Q: This site on a putative thioesterase from Alphaproteobacteria mixes greasy side chains with polar backbone along a strand and a loop. How does a binder cover the first while giving the second hydrogen-bond partners?

The target: MLHFGDCYISGTAYYPAYLNLLNGVIEEFWSAIGYPWHEIIWKERWGTPTVHLTCDFSKPSLFGEKLTFELTVTRVGKSSMTVEHVVLCDGEHRWSGKQVLAASWLDKHTSMPWPDDVTAKLMSFLPDDPAE

The starting minibinder, 90 residues long: SNTMKFEIDLVELAMGLLETFQQYFGPGDEEVTRQFKKIFEEPLGKNAMDVFEKLVKFLERAAAAKGDPEKTRRAVDAILNIPRKARLNN

Structure prediction before any mutation:
Amino acid sequence: MLHFGDCYISGTAYYPAYLNLLNGVIEEFWSAIGYPWHEIIWKERWGTPTVHLTCDFSKPSLFGEKLTFELTVTRVGKSSMTVEHVVLCDGEHRWSGKQVLAASWLDKHTSMPWPDDVTAKLMSFLPDDPAE
Amino acid sequence: SNTMKFEIDLVELAMGLLETFQQYFGPGDEEVTRQFKKIFEEPLGKNAMDVFEKLVKFLERAAAAKGDPEKTRRAVDAILNIPRKARLNN
Repeated sequence: MLHFGDCYISGTAYYPAYLNLLNGVIEEFWSAIGYPWHEIIWKERWGTPTVHLTCDFSKPSLFGEKLTFELTVTRVGKSSMTVEHVVLCDGEHRWSGKQVLAASWLDKHTSMPWPDDVTAKLMSFLPDDPAE
Repeated sequence: SNTMKFEIDLVELAMGLLETFQQYFGPGDEEVTRQFKKIFEEPLGKNAMDVFEKLVKFLERAAAAKGDPEKTRRAVDAILNIPRKARLNN
């Protein structure tokens, strides 16, 4: 279930721009771990819609600043995963969020389990994996 | 660590958005280019997300003004899905 209400709890207006940037970060994450979205979408016909997102805004970033988006995988379920995002500028916290992604067949818009190889890859990013 | 890092330069990203718009609607639209660059003339002290949102909204309106709803929708989709610059740190 996508839960946008959590973004309003802080009293800060939700910025659609962060959603656009997060979409890019998620796409780069999948590409970096061997699953570029072009091949997944066109060949295997599944994707990872967001079903939950919470946000915490600390300090506005100024135009001209370079932002670092840190992504940490904190949970891997059978058909979902949780990632936590921290946005920094020169080490200073600007924004953070918790995002739940669900594996879904694109043609029928139905949930699916992660493929076994995807599960294994995602699990390797969980905390307490010293091989990384 | 298990944390991946992605570095995003909003100025570089904004110029990529303009380039994509020009691929769909041609580089000779001097008025759109002029107005887009005018947004960069605002003081650098502005909120980065507000500036980025203003740039995206500007390009969406410019695409809509070209009068082709389907081409406009495709252009807007392309603009919003431009891959963000990122750097892995594993």

A: It pairs its own strand with the target's at Leu67, Phe69 and Leu71, and lays helices and loops against the surface nearby. Structures and binding effects here are model predictions, so experiments might disagree.

Q: Take that as the working design, with every swap made in the binder. Lys5 lies against target Thr68 and forms a salt bridge with Glu70. What would you expect K5H to do to binding strength?

A: Probably nothing. His5 touches both residues without the salt bridge, which suggests that the charge pair contributes little.

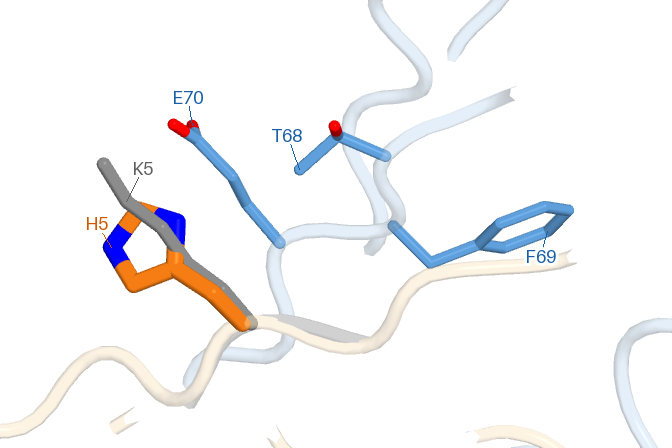
K5H beside target Thr68, Phe69 and Glu70, with the old side chain gray, the new one orange and target residues blue. Throughout, dashed lines are the polar contacts of just the one model drawn; the discussion ignores those that don't recur across predictions.

Q: Val11 rests on target Phe63. With V11E, would the complex be more or less stable?

A: About equally stable, by prediction. Glu11 still meets the ring, perhaps through its methylene groups. Binder Leu10 gains a backbone hydrogen bond to target Glu65, while binder Lys46 loses one to Phe63.

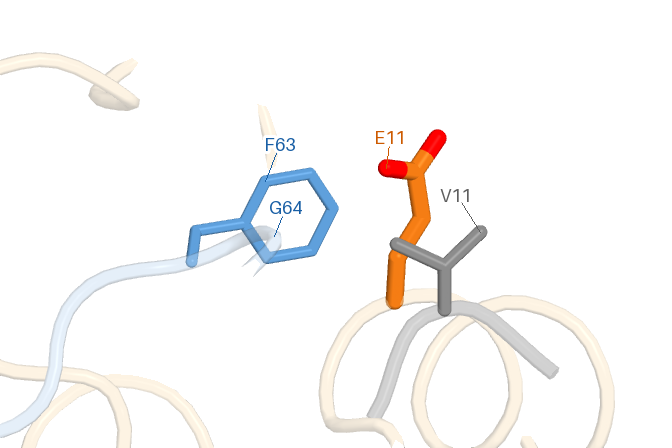
V11E beside target Phe63 and Gly64.

Q: Asn2, in a loop, touches target Phe125. Should the N2W variant bind worse than the working design?

A: No, it is expected to bind about the same. Trp2 keeps that contact and binder Ser1 reaches target Pro127, but extra surface near the chain's end seems to add little.

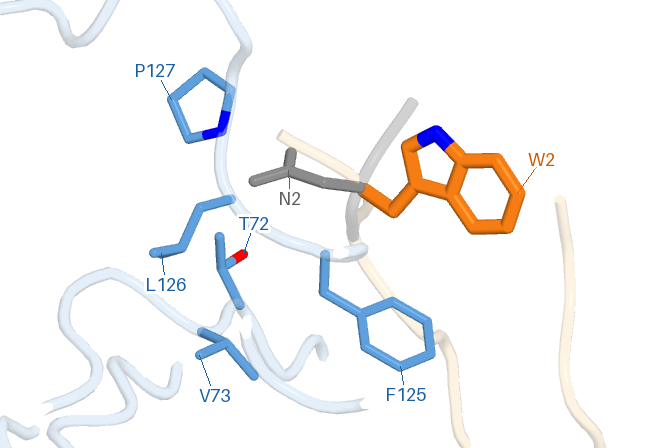
N2W near target Thr72, Phe125 and Pro127.

Q: Val51, in the third helix, sits against target Phe63. Say what V51F does to the interaction.

A: It is predicted to loosen it, so valine stays. The variant cannot be placed reliably, leaving its contacts unknown. A second ring may crowd Phe63.

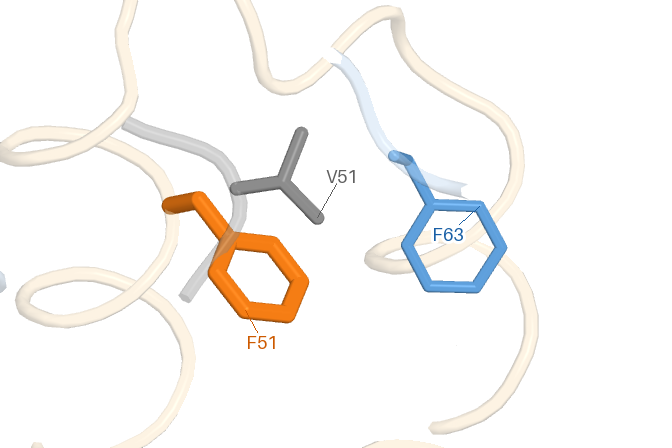
V51F beside target Phe63.

Q: Ile8 touches target Leu21 and Phe69 and pairs its backbone with Leu67, while binder Phe52 covers target Ala17. How would I8R with F52E affect binding?

A: Probably weaken it, so neither is kept. No dependable bound structure emerges. Burying charges against nonpolar surface is a plausible cost, though either swap could be responsible.

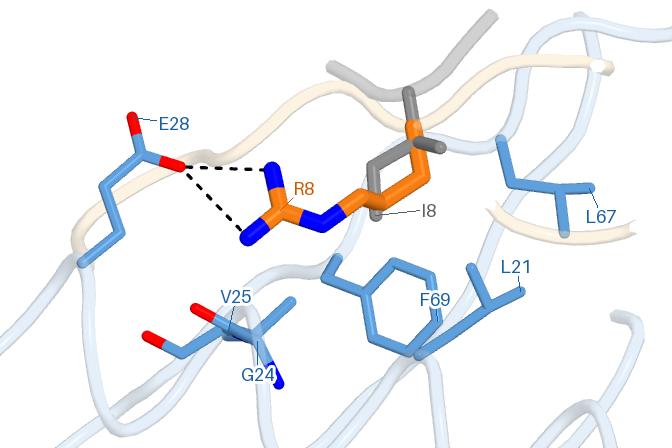
I8R among target Leu21, Val25, Leu67 and Phe69.

Q: Arg84, in a loop, hydrogen-bonds to the backbone of target Asn20 and lies along Asn20, Leu21 and Gly24. Would R84Y make the complex more or less stable?

A: Its computed stability is about equal. Tyr84 retains Asn20 and Leu21 but loses Gly24 and the hydrogen bond. A new backbone bond from binder Leu10 to target Glu65 may compensate.

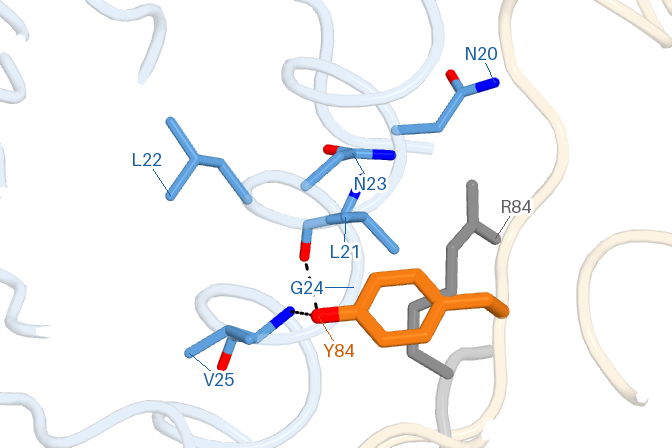
R84Y beside target Asn20, Leu21 and Gly24.

Q: Met4 nestles among target Phe29, Ile33 and Phe125, its backbone paired with Leu71. Should M4L bind worse?

A: No, about the same in the predictions. Leu4 loses only Ile33, so another nonpolar side chain apparently serves here.

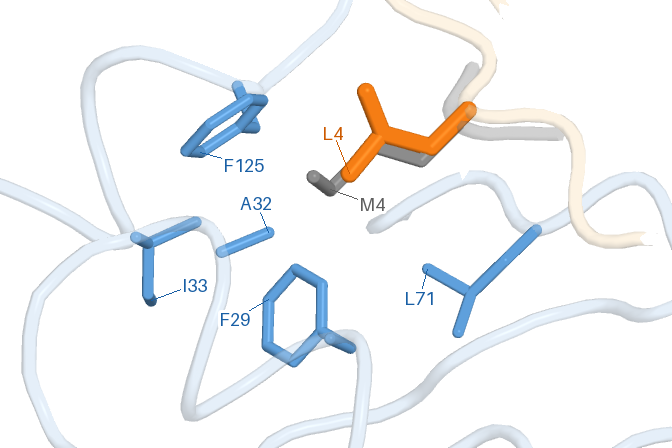
M4L among target Phe29, Ile33, Leu71 and Phe125.

Q: Glu41 has no consistent target contact, and Leu88 only grazes target Ala32. What do E41K and L88V together do to the interaction?

A: They loosen the modelled interaction and are dropped. The bound arrangement is uncertain, and the old contacts do not explain the loss.

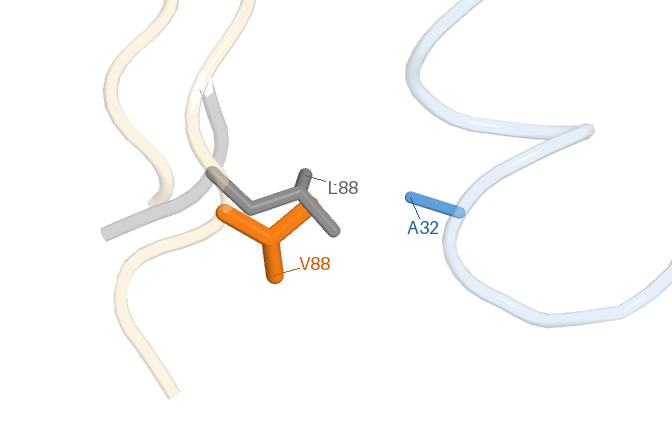
L88V beside target Ala32.

Q: Glu7 brushes target Lys66, Leu67 and Thr68, and binder Leu10 brushes target Leu21, Phe63, Glu65 and Leu67. What would you expect E7D with L10I to do to binding?

A: Probably nothing. Asp7 hydrogen-bonds to Thr68, and Ile10 settles against Phe63 and Leu67, but these firmer contacts bring no clear predicted gain.

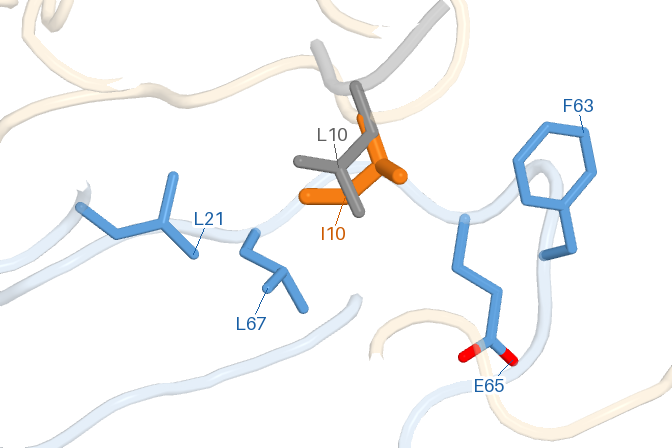
L10I among target Leu21, Phe63, Glu65 and Leu67.

Q: Thr3 leans on target Glu70 and hydrogen-bonds to Thr72. If T3N went in, would the complex be more or less stable?

A: About equally stable, as modelled. Asn3 hydrogen-bonds to Glu70 and leans on Thr72, which looks like an even trade.

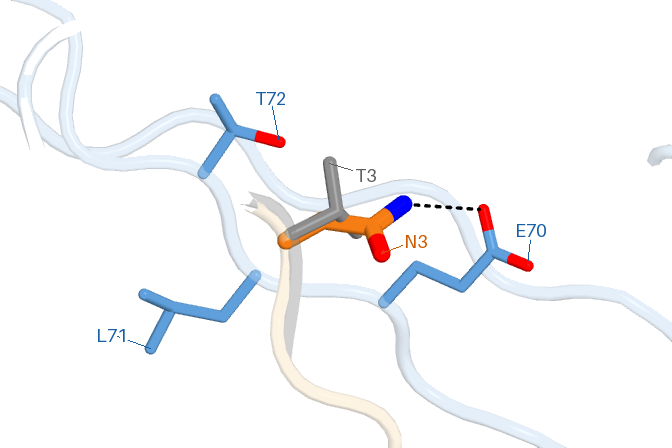
T3N beside target Glu70, Leu71 and Thr72.

Q: Glu7 only skims target Lys66, Leu67 and Thr68. Should E7I bind worse than the working design?

A: No, predicted binding is similar, and the starting sequence remains the working design. Ile7 skims just Leu67 and Thr68, probably too lightly for its chemistry to matter.

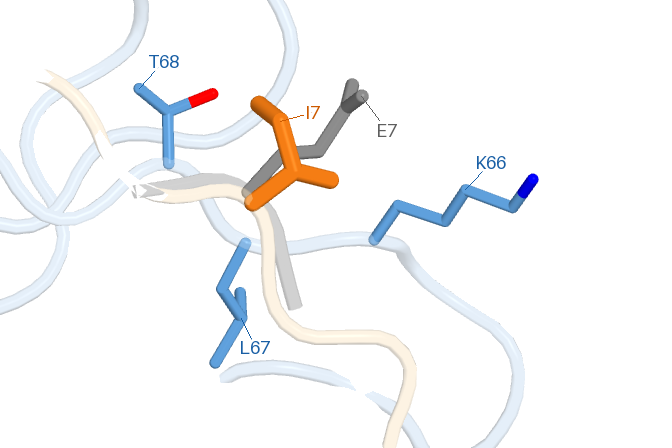
E7I beside target Lys66, Leu67 and Thr68.

Q: Leu13, in the first helix, hardly reaches target Leu21. Say what L13Y does to the interaction.

A: It is predicted to tighten it greatly, and joins the working design. Tyr13 lies against target Ala17, Asn20 and Leu21 and hydrogen-bonds to Asn20. Its longer reach, with a nonpolar ring and a polar tip, probably suits this mixed patch of helix.

Elsewhere, binder Glu7 now rests on target Lys66, and binder Leu10 meets target Glu65 with a backbone hydrogen bond. Binder Met49 loses target Leu21.

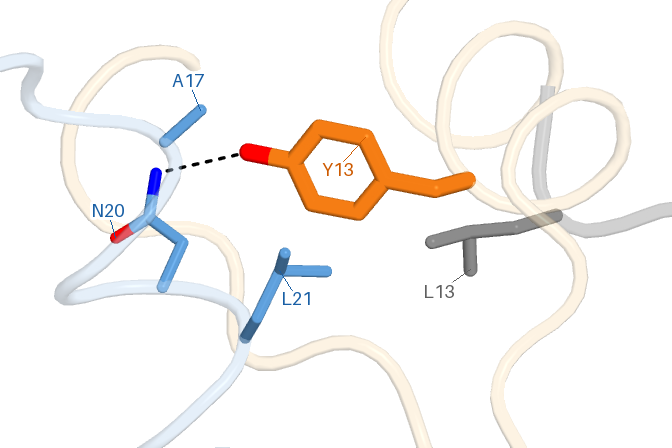
L13Y beside target Ala17, Asn20 and Leu21.

Q: In this design, Arg84 only grazes target Asn20 and Gly24. What would you expect R84A to do to binding strength?

A: Probably strengthen it by a large margin, so it is carried forward. Ala84 touches target Leu21 and forms a backbone-to-backbone hydrogen bond with Asn20, although binder Tyr13 loses target Ala17.

A small side chain may let the loop's backbone approach the target helix. Bulky tyrosine brought no predicted gain here, which fits, though that variant lacked Tyr13.

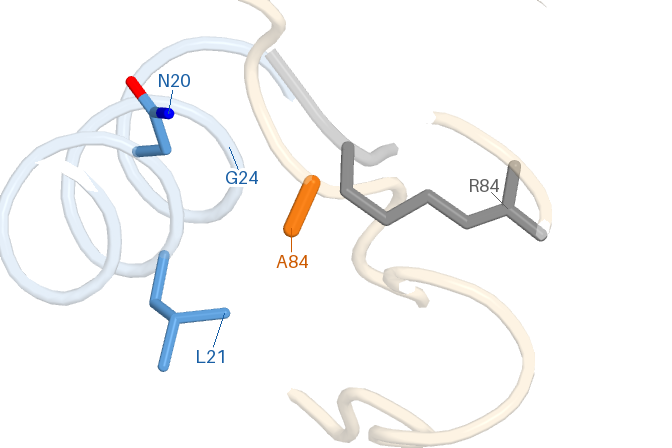
R84A beside target Asn20, Leu21 and Gly24.

Q: Phe40, in the second helix, presses on target Phe63. Would F40M leave the complex more or less stable?

A: About equally stable by prediction, so the working design stands. Met40 keeps the contact, and binder Tyr13 regains target Ala17. Nonpolar bulk seems sufficient without a ring.

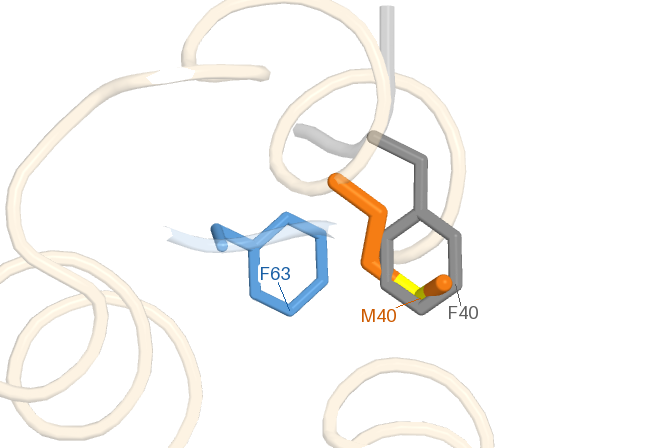
F40M beside target Phe63.

Q: Ala48 pairs its backbone with target Ser61 and touches Leu62 and Phe63. The backbone of binder Leu80 hydrogen-bonds to target Asn20. Should A48M with L80K bind worse?

A: Yes, it is expected to, and both swaps are set aside. The hydrogen bonds survive, but Met48 rests on Ser61 instead of Leu62 and Phe63. Methionine may be too large for that spot, though Lys80 could also contribute.

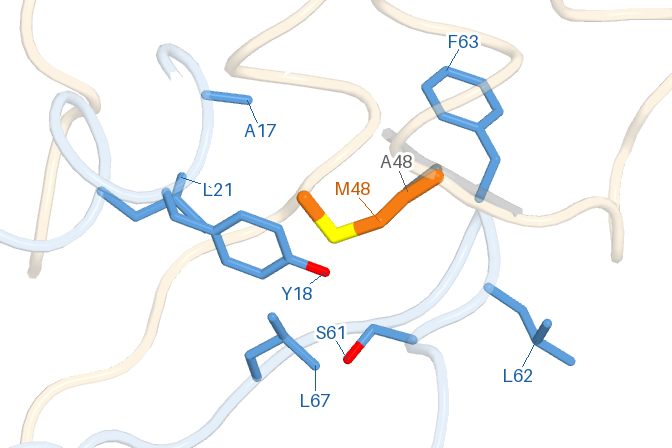
A48M near target Ser61, Leu62 and Phe63.

Q: Phe40 contacts target Phe63, while Pro43, in the same binder helix, has no regular partner. Say what F40M with P43N does to the interaction.

A: The pair tightens the predicted interaction, and both enter the working design. Met40 holds Phe63, Asn43 just brushes it, and binder Ala48 now also rests on target Ser61.

Since F40M alone changed little, P43N seems to matter, by itself or with methionine. Proline restricts the backbone and lacks an amide hydrogen, so replacing it may help the helix settle around Phe63.

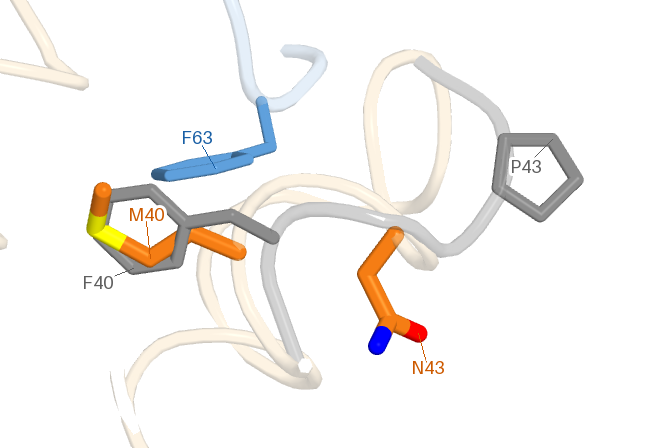
F40M and P43N beside target Phe63.

Q: Glu7 now lies against target Lys66. What would E7D do to binding, if anything?

A: Probably nothing, so glutamate stays. The shorter Asp7 exchanges that contact for a hydrogen bond to target Thr68, apparently of similar worth.

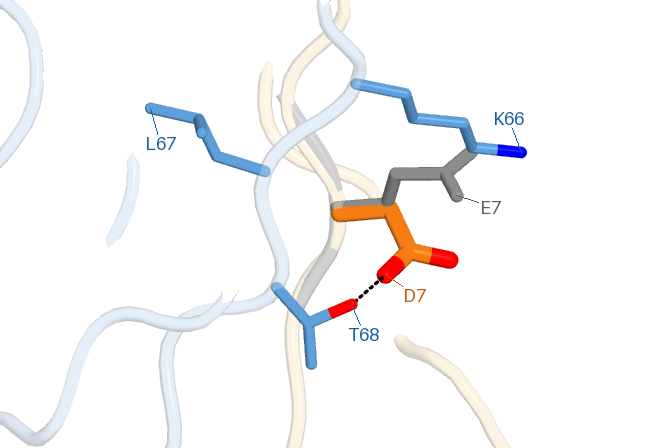
E7D beside target Lys66, Leu67 and Thr68.

Q: Asp50, in the third helix, makes no lasting target contact. With D50I, would the complex be more or less stable?

A: About equally stable, as computed, and the swap is not kept. Ile50 finds no consistent partner either, which likely explains the indifference.

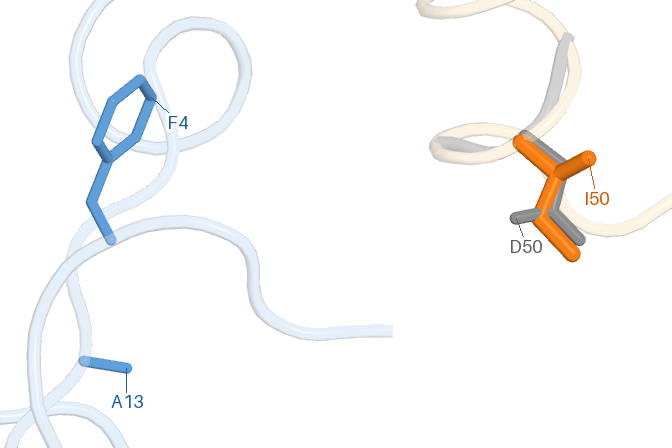
D50I with target Phe4 and Ala13.

Q: Which design comes out best overall?

A: The one carrying L13Y, R84A, F40M and P43N. It is predicted to bind far better than the start, with a confidently modelled interface.

Its sequence: SNTMKFEIDLVEYAMGLLETFQQYFGPGDEEVTRQFKKIMEENLGKNAMDVFEKLVKFLERAAAAKGDPEKTRRAVDAILNIPAKARLNN

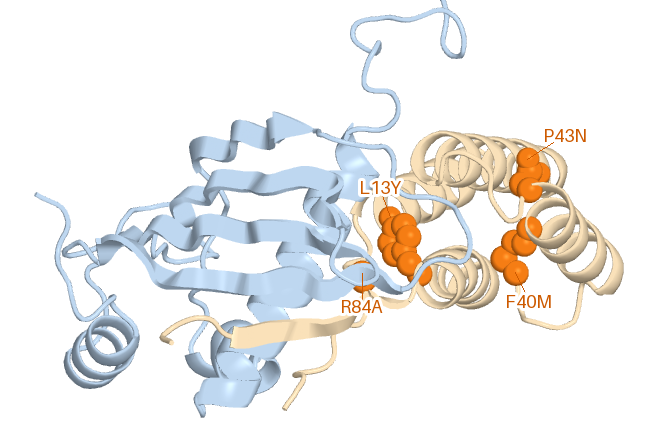
The whole final complex, with the target pale blue, the binder pale orange and side chains that differ from the start as orange spheres.

Q: What does this target want from a binder?

A: The predictions favor a paired strand with nonpolar side chains at binder positions 4, 6 and 8, covering target Leu21, Val25, Phe29 and Phe69. Around target Phe63 they favor binder Met40, Ala48 and Val51, with asparagine replacing proline at 43. The largest predicted gains lie at target Asn20 and Leu21, where binder Tyr13 supplies a ring and a hydrogen bond, and small Ala84 bonds through its backbone.

Binder positions 2, 3, 5, 7, 11 and 50 tolerate the swaps tried. The predictions argue against a large ring at 51. They also disfavor charges at 8 and 52, A48M with L80K, and E41K with L88V, though each of those warnings applies to a pair and singles out neither swap.